# An antibody Fv against a YCII-related domain-containing protein

The starting design was an antibody Fv that met its target, a YCII-related domain-containing protein, with all three heavy-chain CDR loops plus CDR-L1 and CDR-L3. Every structure and every effect on binding described here was predicted by computer, not measured.

Target sequence: METLYVVQSFHEVDGAVLPEKPVLHGMEEFARQRGEQLATQCEGVLVYAQGADTDRGEYSDPVILAKYGRVPDLQQQSLCDCF

Starting design: VH: EVQLVESGGGLVQPGGSLRLSCAASGFSLSNHEMNWVRQAPGKGLEWVGEIFTKIFGYTTHYAESVKGRFTISRDDSKNSLYLQMNSLKTEDTAVYYCARFVYFADDTDNEEFKTDPWGQGTTVTVSS VL: DIVMTQTPLSLSVTPGQPASISCKSSQSVVNSDGYTYLNWVLQKPGQSPQRLIYEVSNRDSGVPDRFSGSGSGTDFTLKISRVEAEDVGVYYCMQERKLNTFGQGTKLEIK

In silico complex, binder last:
């Protein structure tokens, strides 16, 4: 399994909070540090880990590491285990 | 080996529909925003649209020239990306590529993520 | 929308000589996250496009160091220090700050 650490910033357009281009990090601590740095510059920042085993086609759900400011809650229904 | 393979192109009449597929191998599609780009015969590259990852609800954005007619979707369990094209026009005639556009911070040596794969393209011809 | 303008649109170069391609954006491509979303893409004859450089100056894996990118804000340059025969093709700049937009392309030929 390979883990990527994603720093996702957001900006506001007409009242909506939209994602910008994410930047991928190889190390969790650098991703966390960058996210904290961006928290004062961006409308919102999400730092998460994403793992996948490409040899087996297996994918883990994203693991939220940090949240700053306004981050869209796009998975609210799926996160409540509404099966 | 990181690969993207497009398929589903063909000849279609104006007003028709066509569905393109893009199969990814050597990396997990679920981790990446994915894009469609096209190139009309003898012309330059034109971005068509993008689709984000699951954490963002698979949000999509489109070039104005295709908005309302084209729909991007993905199936992460099949490691596949799709482009549904409806109400096709002659100006949609092009080679269609899928592409991953990825940015890295300078804290990884993983060569898999220091490349930006493009597929070989699939040709769509919209003609009477 | 951000318009990307390349000059020249065509370039004929003697092997071993340098080449330079300019790309100008209609708006800044520097984002609030501090990244400059400017890439260079090459399409060789009969081939799919391939990215050469991302975020102004970072070479993709396998790209020779004779390729270099520079610039800031709205003005960017791709340079090839010593043009070789395999460098022929069409070079595009591309921005990703607001959606995605390509320049018109610059065709590089060997004379």
């Amino acid at each position: 399994m390979e883990t990527l650490y994603v720093v996702q910033s957001f900006h506001e357009v007409d009242g909506a909070v939209l994602p910008e281009k994410p930047v991928l990090h190889g190390m969790e601590e650098f991703a966390r540090q960058r996210g904290e740095q961006l928290a004062t510059q961006c409308e919102g920042v999400l730092v998460y880990a994403q793992g996948a085993d490409t040899d087996r086609g297996e994918y883990s759900d994203p693991v939220i590491l940090a949240k700053y400011g306004r981050v869209p809650d796009l998975q609210q229904q799926s996160l409540c285990d509404c099966f | 080996e990181v690969q993207l393979v497009e398929s589903g192109g063909g000849l279609v009449q104006p007003g028709g529909s066509l569905r393109l597929s893009c199969a990814a191998s050597g990396f997990s599609l679920s981790n990446h925003e994915m894009n469609w780009v096209r190139q009309a015969p003898g012309k330059g590259l034109e971005w068509v649209g993008e689709i984000f990852t699951k954490i963002f609800g698979y949000t999509t954005h489109y070039a104005e020239s295709v908005k309302g007619r084209f729909t991007i979707s993905r199936d992460d369990s099949k490691n596949s990306l799709y482009l549904q094209m409806n109400s096709l026009k002659t100006e949609d005639t092009a080679v269609y590529y899928c592409a991953r556009f990825v940015y890295f911070a300078d804290d990884t040596d993983n060569e898999e993520f220091k490349t930006d794969p493009w597929g070989q393209g699939t040709t769509v011809t919209v003609s009477s | 929308d951000i318009v990307m303008t390349q000059t020249p649109l065509s370039l004929s170069v003697t092997p071993g000589q340098p080449a330079s391609i300019s790309c100008k954006s209609s708006q800044s491509v520097v984002n609030s996250d501090g990244y400059t979303y400017l890439n260079w893409v090459l399409q060789k004859p009969g081939q799919s496009p391939q990215r050469l450089i991302y975020e102004v100056s970072n070479r993709d894996s396998g790209v020779p160091d004779r390729f270099s990118g520079s610039g800031s804000g709205t003005d960017f340059t791709l340079k090839i220090s010593r043009v070789e025969a395999e460098d022929v093709g069409v070079y595009y700049c591309m921005q990703e700050r607001k959606l995605n937009t390509f320049g018109q392309g610059t065709k590089l030929e060997i004379k």

Numbering is sequential along each chain, not by an antibody scheme. Binder residues are marked heavy or light, and all others belong to the target.

The target's K21 sat between the two chains, forming salt bridges with heavy E33, heavy E50 and light E96. CDR-H3 paired with the strand carrying L24, CDR-H2 lay against F10, P19 and Y48, and CDR-L1 reached from E20 to the helix bearing R34 and L38. Each trial made one or two replacements in the baseline, the best design up to that point.

## CDR-H3 and CDR-L1 around the K21 loop

In trial 1, heavy S30N + heavy Y103I was expected to leave affinity about the same, and the baseline stayed. Heavy N30 only grazed Y59, where the serine had rested. Heavy I103 leaned on K21 and kept the backbone hydrogen bond to L24, a kind of bond that needs no particular side chain.

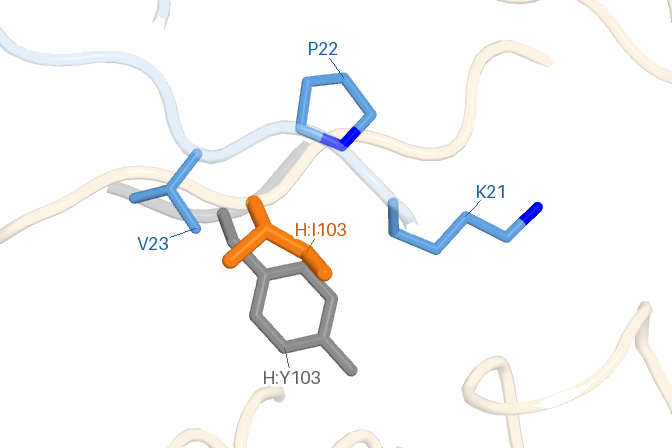
Heavy Y103I beside K21, P22 and V23, with the old side chain gray, the new one orange and the target's residues blue. Each close-up shows one of several predicted models, with close polar atoms joined by dashes; the text goes by what most predictions agree on, which may be fewer bonds.

Light D33N, in trial 2, was expected to enhance affinity and became the baseline. The aspartate had sat close to the equally negative E20. The neutral amide kept the contacts with R34 and L38, adding a hydrogen bond to S9 and a backbone hydrogen bond with E20. Relief of repulsion and the new bonds probably both helped.

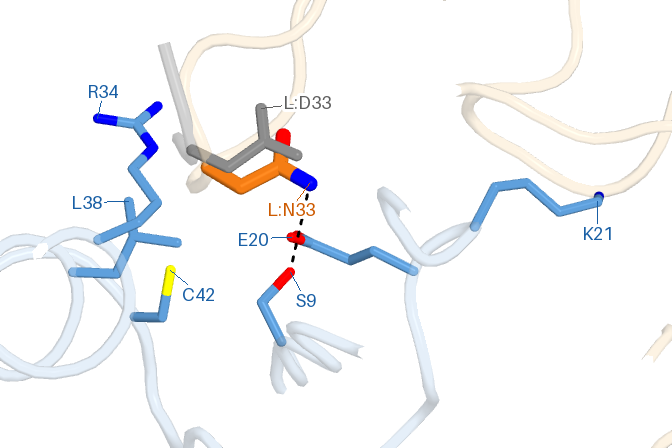
Light D33N among S9, E20, R34 and L38.

Trial 3 combined heavy E50H + heavy Y103E, which was expected to reduce affinity greatly and was discarded. No reliable pose emerged, so the new contacts are unknown. Removing the acid that had paired with K21 is a plausible cause, but the two replacements cannot be separated.

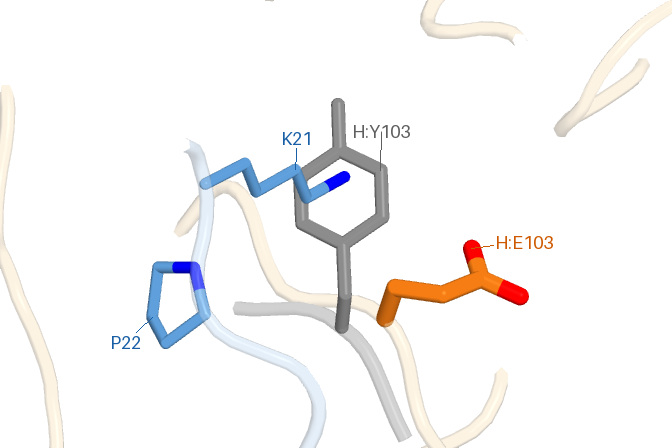
Heavy Y103E with K21 and P22.

## The L24 strand

Heavy F52Y + heavy A105P, in trial 4, was expected to reduce affinity and was dropped. Heavy A105 had made a backbone hydrogen bond to L24 and rested against H25, whereas the proline merely brushed L24. Proline has no backbone NH to donate, which may explain the loss, although heavy Y52 also gave up a faint contact with P19.

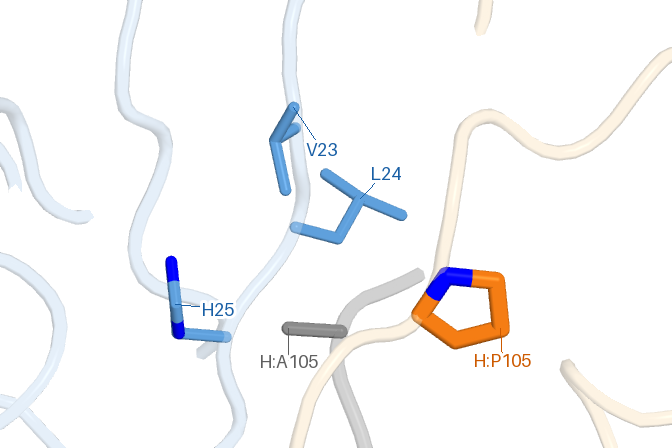
Heavy A105P alongside V23, L24 and H25.

Reduced affinity was also expected from heavy F104Q in trial 5, so the phenylalanine stayed. Its ring had covered L24, while glutamine hardly reached V23 or L24. A flexible polar side chain was probably a poor partner for this nonpolar patch.

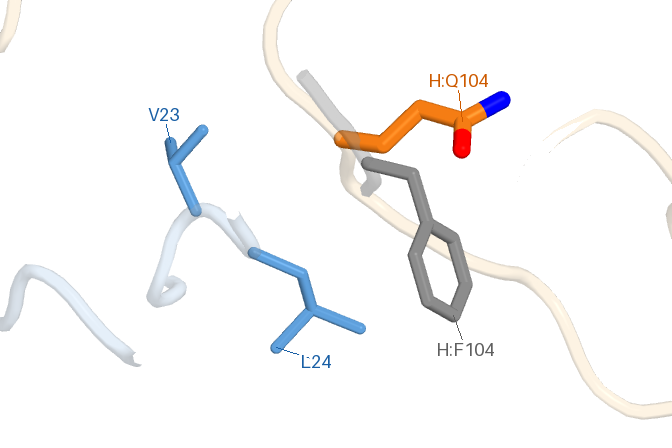
Heavy F104Q next to V23 and L24.

## The hydrophobic patches at L38, Y48 and L4

Trial 6 introduced light N33W, which was expected to reduce affinity and was not kept. Tryptophan hydrogen-bonded to S9 and E20 and pressed against V23, L38 and C42, but the backbone hydrogen bonds with E20 and R34 disappeared. The extra packing apparently did not make up for them.

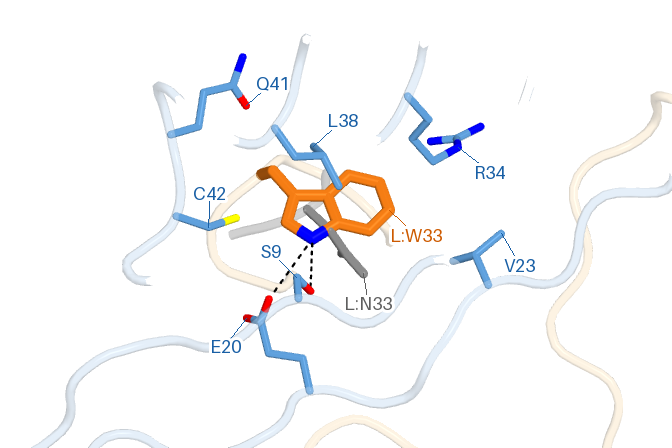
Light N33W among S9, E20, V23, R34, L38 and C42.

With heavy I55L in trial 7, expected affinity was essentially unchanged, and isoleucine was retained. Leucine still met Y48 and L74 but not P62, and the salt bridge from heavy K54 to D61 was lost. The patch seemed to accept either aliphatic shape.

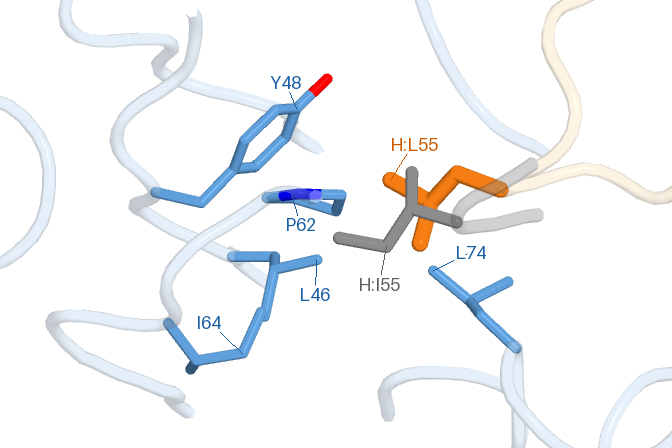
Heavy I55L with Y48, P62 and L74.

Trial 8, heavy H32Y, was expected to enhance affinity and was carried forward. Histidine had scarcely reached L24, whereas tyrosine lay against both L4 and L24, probably because its larger ring covered the leucines better. Elsewhere, heavy H61 and light L99 gained contact with F83.

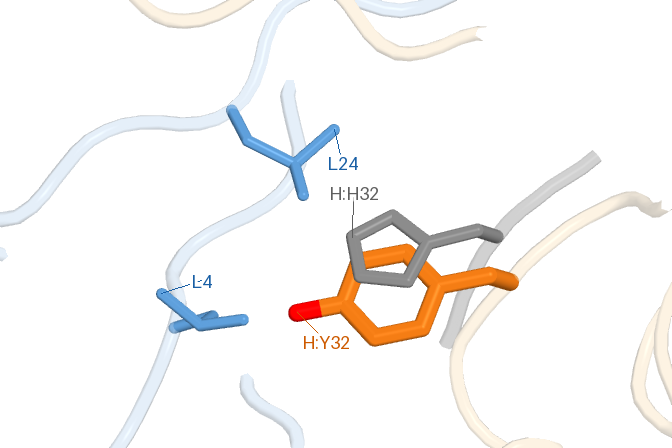
Heavy H32Y beside L4 and L24.

## Polar contacts at D61, S9 and H25

In trial 9, heavy K54N + light K98F was expected to reduce affinity, leaving the baseline as it was. Heavy N54 could not form the lysine's salt bridge with D61, while light F98 gained packing against H11, V13 and F83. That bridge had also vanished in trial 7 at no clear cost, so its loss alone is an uncertain explanation.

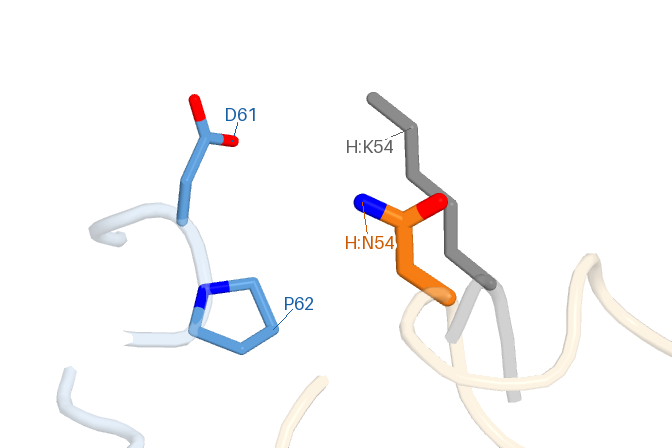
Heavy K54N near D61 and P62.

Light N33Y, in trial 10, was expected to reduce affinity sharply and was set aside. Tyrosine lay against S9, L38 and C42 but made none of the asparagine's hydrogen bonds. Taken with the aspartate and tryptophan variants, this suggested a site suited to a small, neutral, polar residue.

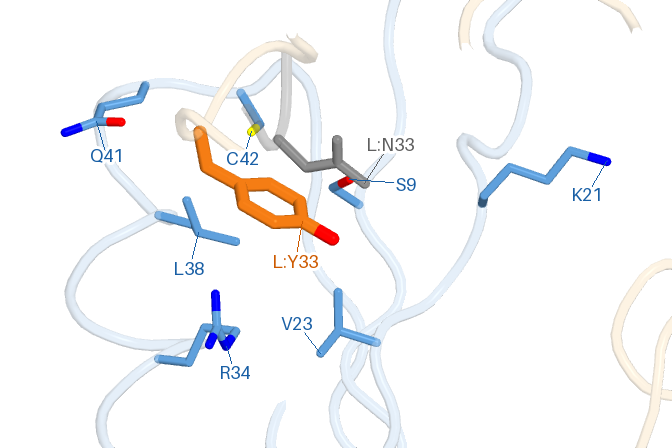
Light N33Y among S9, R34, L38 and C42.

Trial 11 paired heavy D107L + light S32E, with a large expected reduction in affinity, and neither was kept. Heavy D107 had hydrogen-bonded to H25 and the backbone of G26 and M27, while leucine found no lasting contact. Light E32 traded hydrogen bonds with E20 for a like charge beside it. Either change could have been costly.

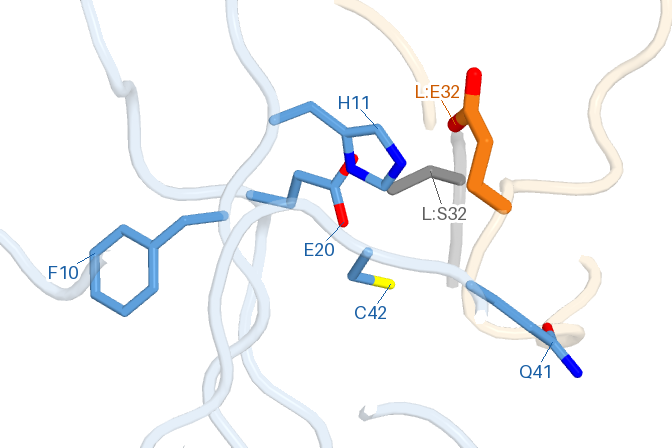
Light S32E with E20 and nearby F10, H11, Q41 and C42.

## CDR-H2 and the light chain along P19 to V23

Heavy F56H + heavy T59A, in trial 12, was expected to reduce affinity substantially and was rejected. Heavy F56 had touched Q8, P19, L74 and L79, but histidine kept only Q8, to which it hydrogen-bonded. Heavy A59 lost the threonine's marginal contacts with Q77 and L79. Lost nonpolar packing is a likely cause, though neither replacement was tried alone.

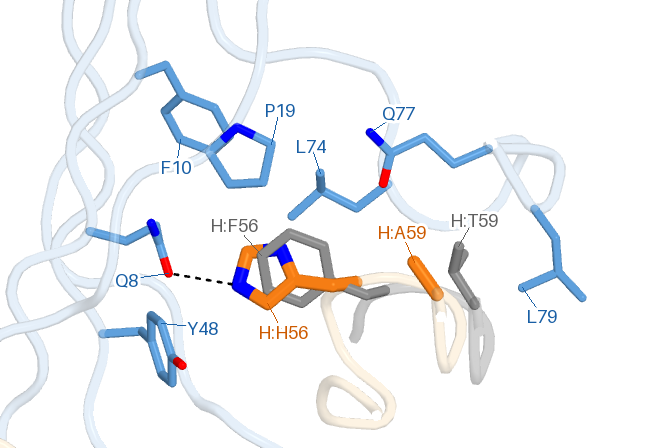
Heavy F56H + heavy T59A with Q8, P19, L74, Q77 and L79.

In trial 13, light Y35L was expected to reduce affinity, so tyrosine remained. Both side chains rested on V23, but with leucine the neighbouring light S32 and light N33 lost their backbone hydrogen bonds to the target. The ring may have helped hold CDR-L1 in position.

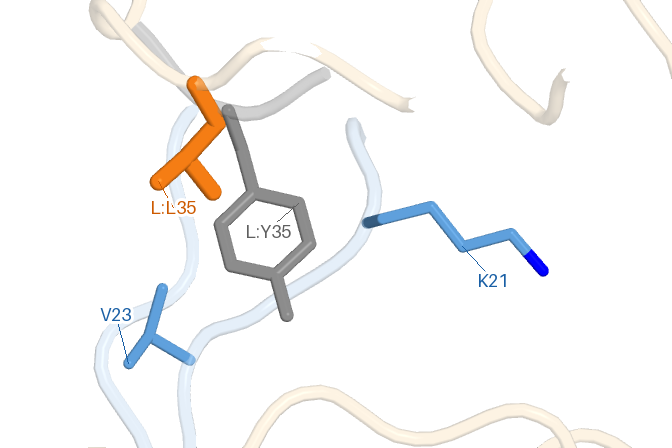
Light Y35L beside K21 and V23.

Trial 14 brought heavy F56I + light N31G, which was expected to enhance affinity and became the baseline. Heavy I56 kept Q8 and P19 and exchanged L74 and L79 for F10, while heavy I55 gained L46. Light G31 retained only a trace of the asparagine's contact with E20. A compact hydrophobic side chain may have fitted better, or glycine may have eased the CDR-L1 backbone, but the credit cannot be assigned.

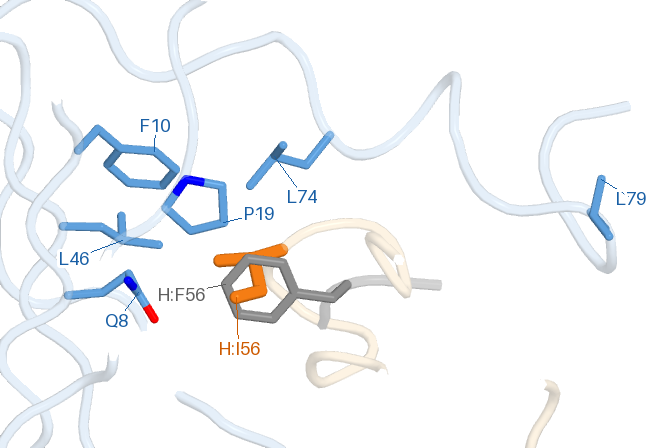
Heavy F56I among Q8, F10, P19, L46, L74 and L79.

For light N100E in trial 15, no appreciable change in affinity was expected, and the baseline stood. A hydrogen bond to K21 became a salt bridge. With other acids already around that lysine, the added attraction was perhaps offset by repulsion among them.

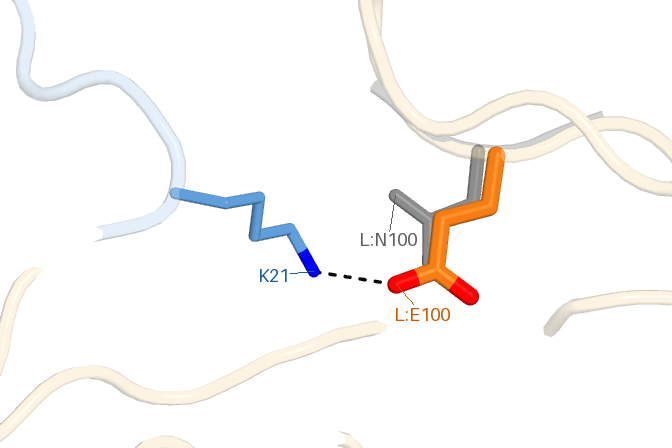
Light N100E next to K21.

## The interface as a whole

The best design overall came from trial 14. It carried heavy H32Y + heavy F56I + light N31G + light D33N, together expected to enhance affinity greatly over the start.

Final design: VH: EVQLVESGGGLVQPGGSLRLSCAASGFSLSNYEMNWVRQAPGKGLEWVGEIFTKIIGYTTHYAESVKGRFTISRDDSKNSLYLQMNSLKTEDTAVYYCARFVYFADDTDNEEFKTDPWGQGTTVTVSS VL: DIVMTQTPLSLSVTPGQPASISCKSSQSVVGSNGYTYLNWVLQKPGQSPQRLIYEVSNRDSGVPDRFSGSGSGTDFTLKISRVEAEDVGVYYCMQERKLNTFGQGTKLEIK

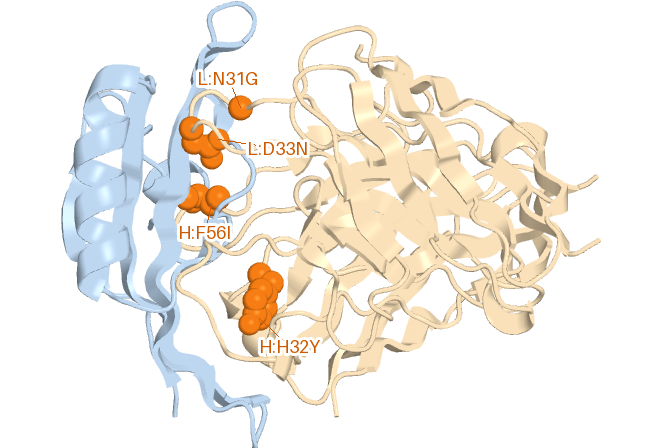
The whole final complex, with the target pale blue, the binder pale orange and the side chains that differ from the start as orange spheres.

The predictions favor a binder that holds K21 between acids at heavy 50 and light 96 and pairs with L24 through the backbone of heavy 103 and heavy 105. Aromatic rings were preferred at heavy 104, light 35 and heavy 32, although the packing of heavy Y32 was no longer evident in the final model. Aliphatic side chains suited heavy 55 and heavy 56, the latter alongside glycine at light 31. Light 33 did best as a small neutral amide, and serine at light 32 and aspartate at heavy 107 supplied further hydrogen bonds.

The predictions disfavor negative charge beside E20, bulky rings at light 33 and glutamine at heavy 104. Less firmly, since the evidence came from paired replacements, they also argue against proline at heavy 105, histidine at heavy 56, and giving up the acids at heavy 50 or heavy 107.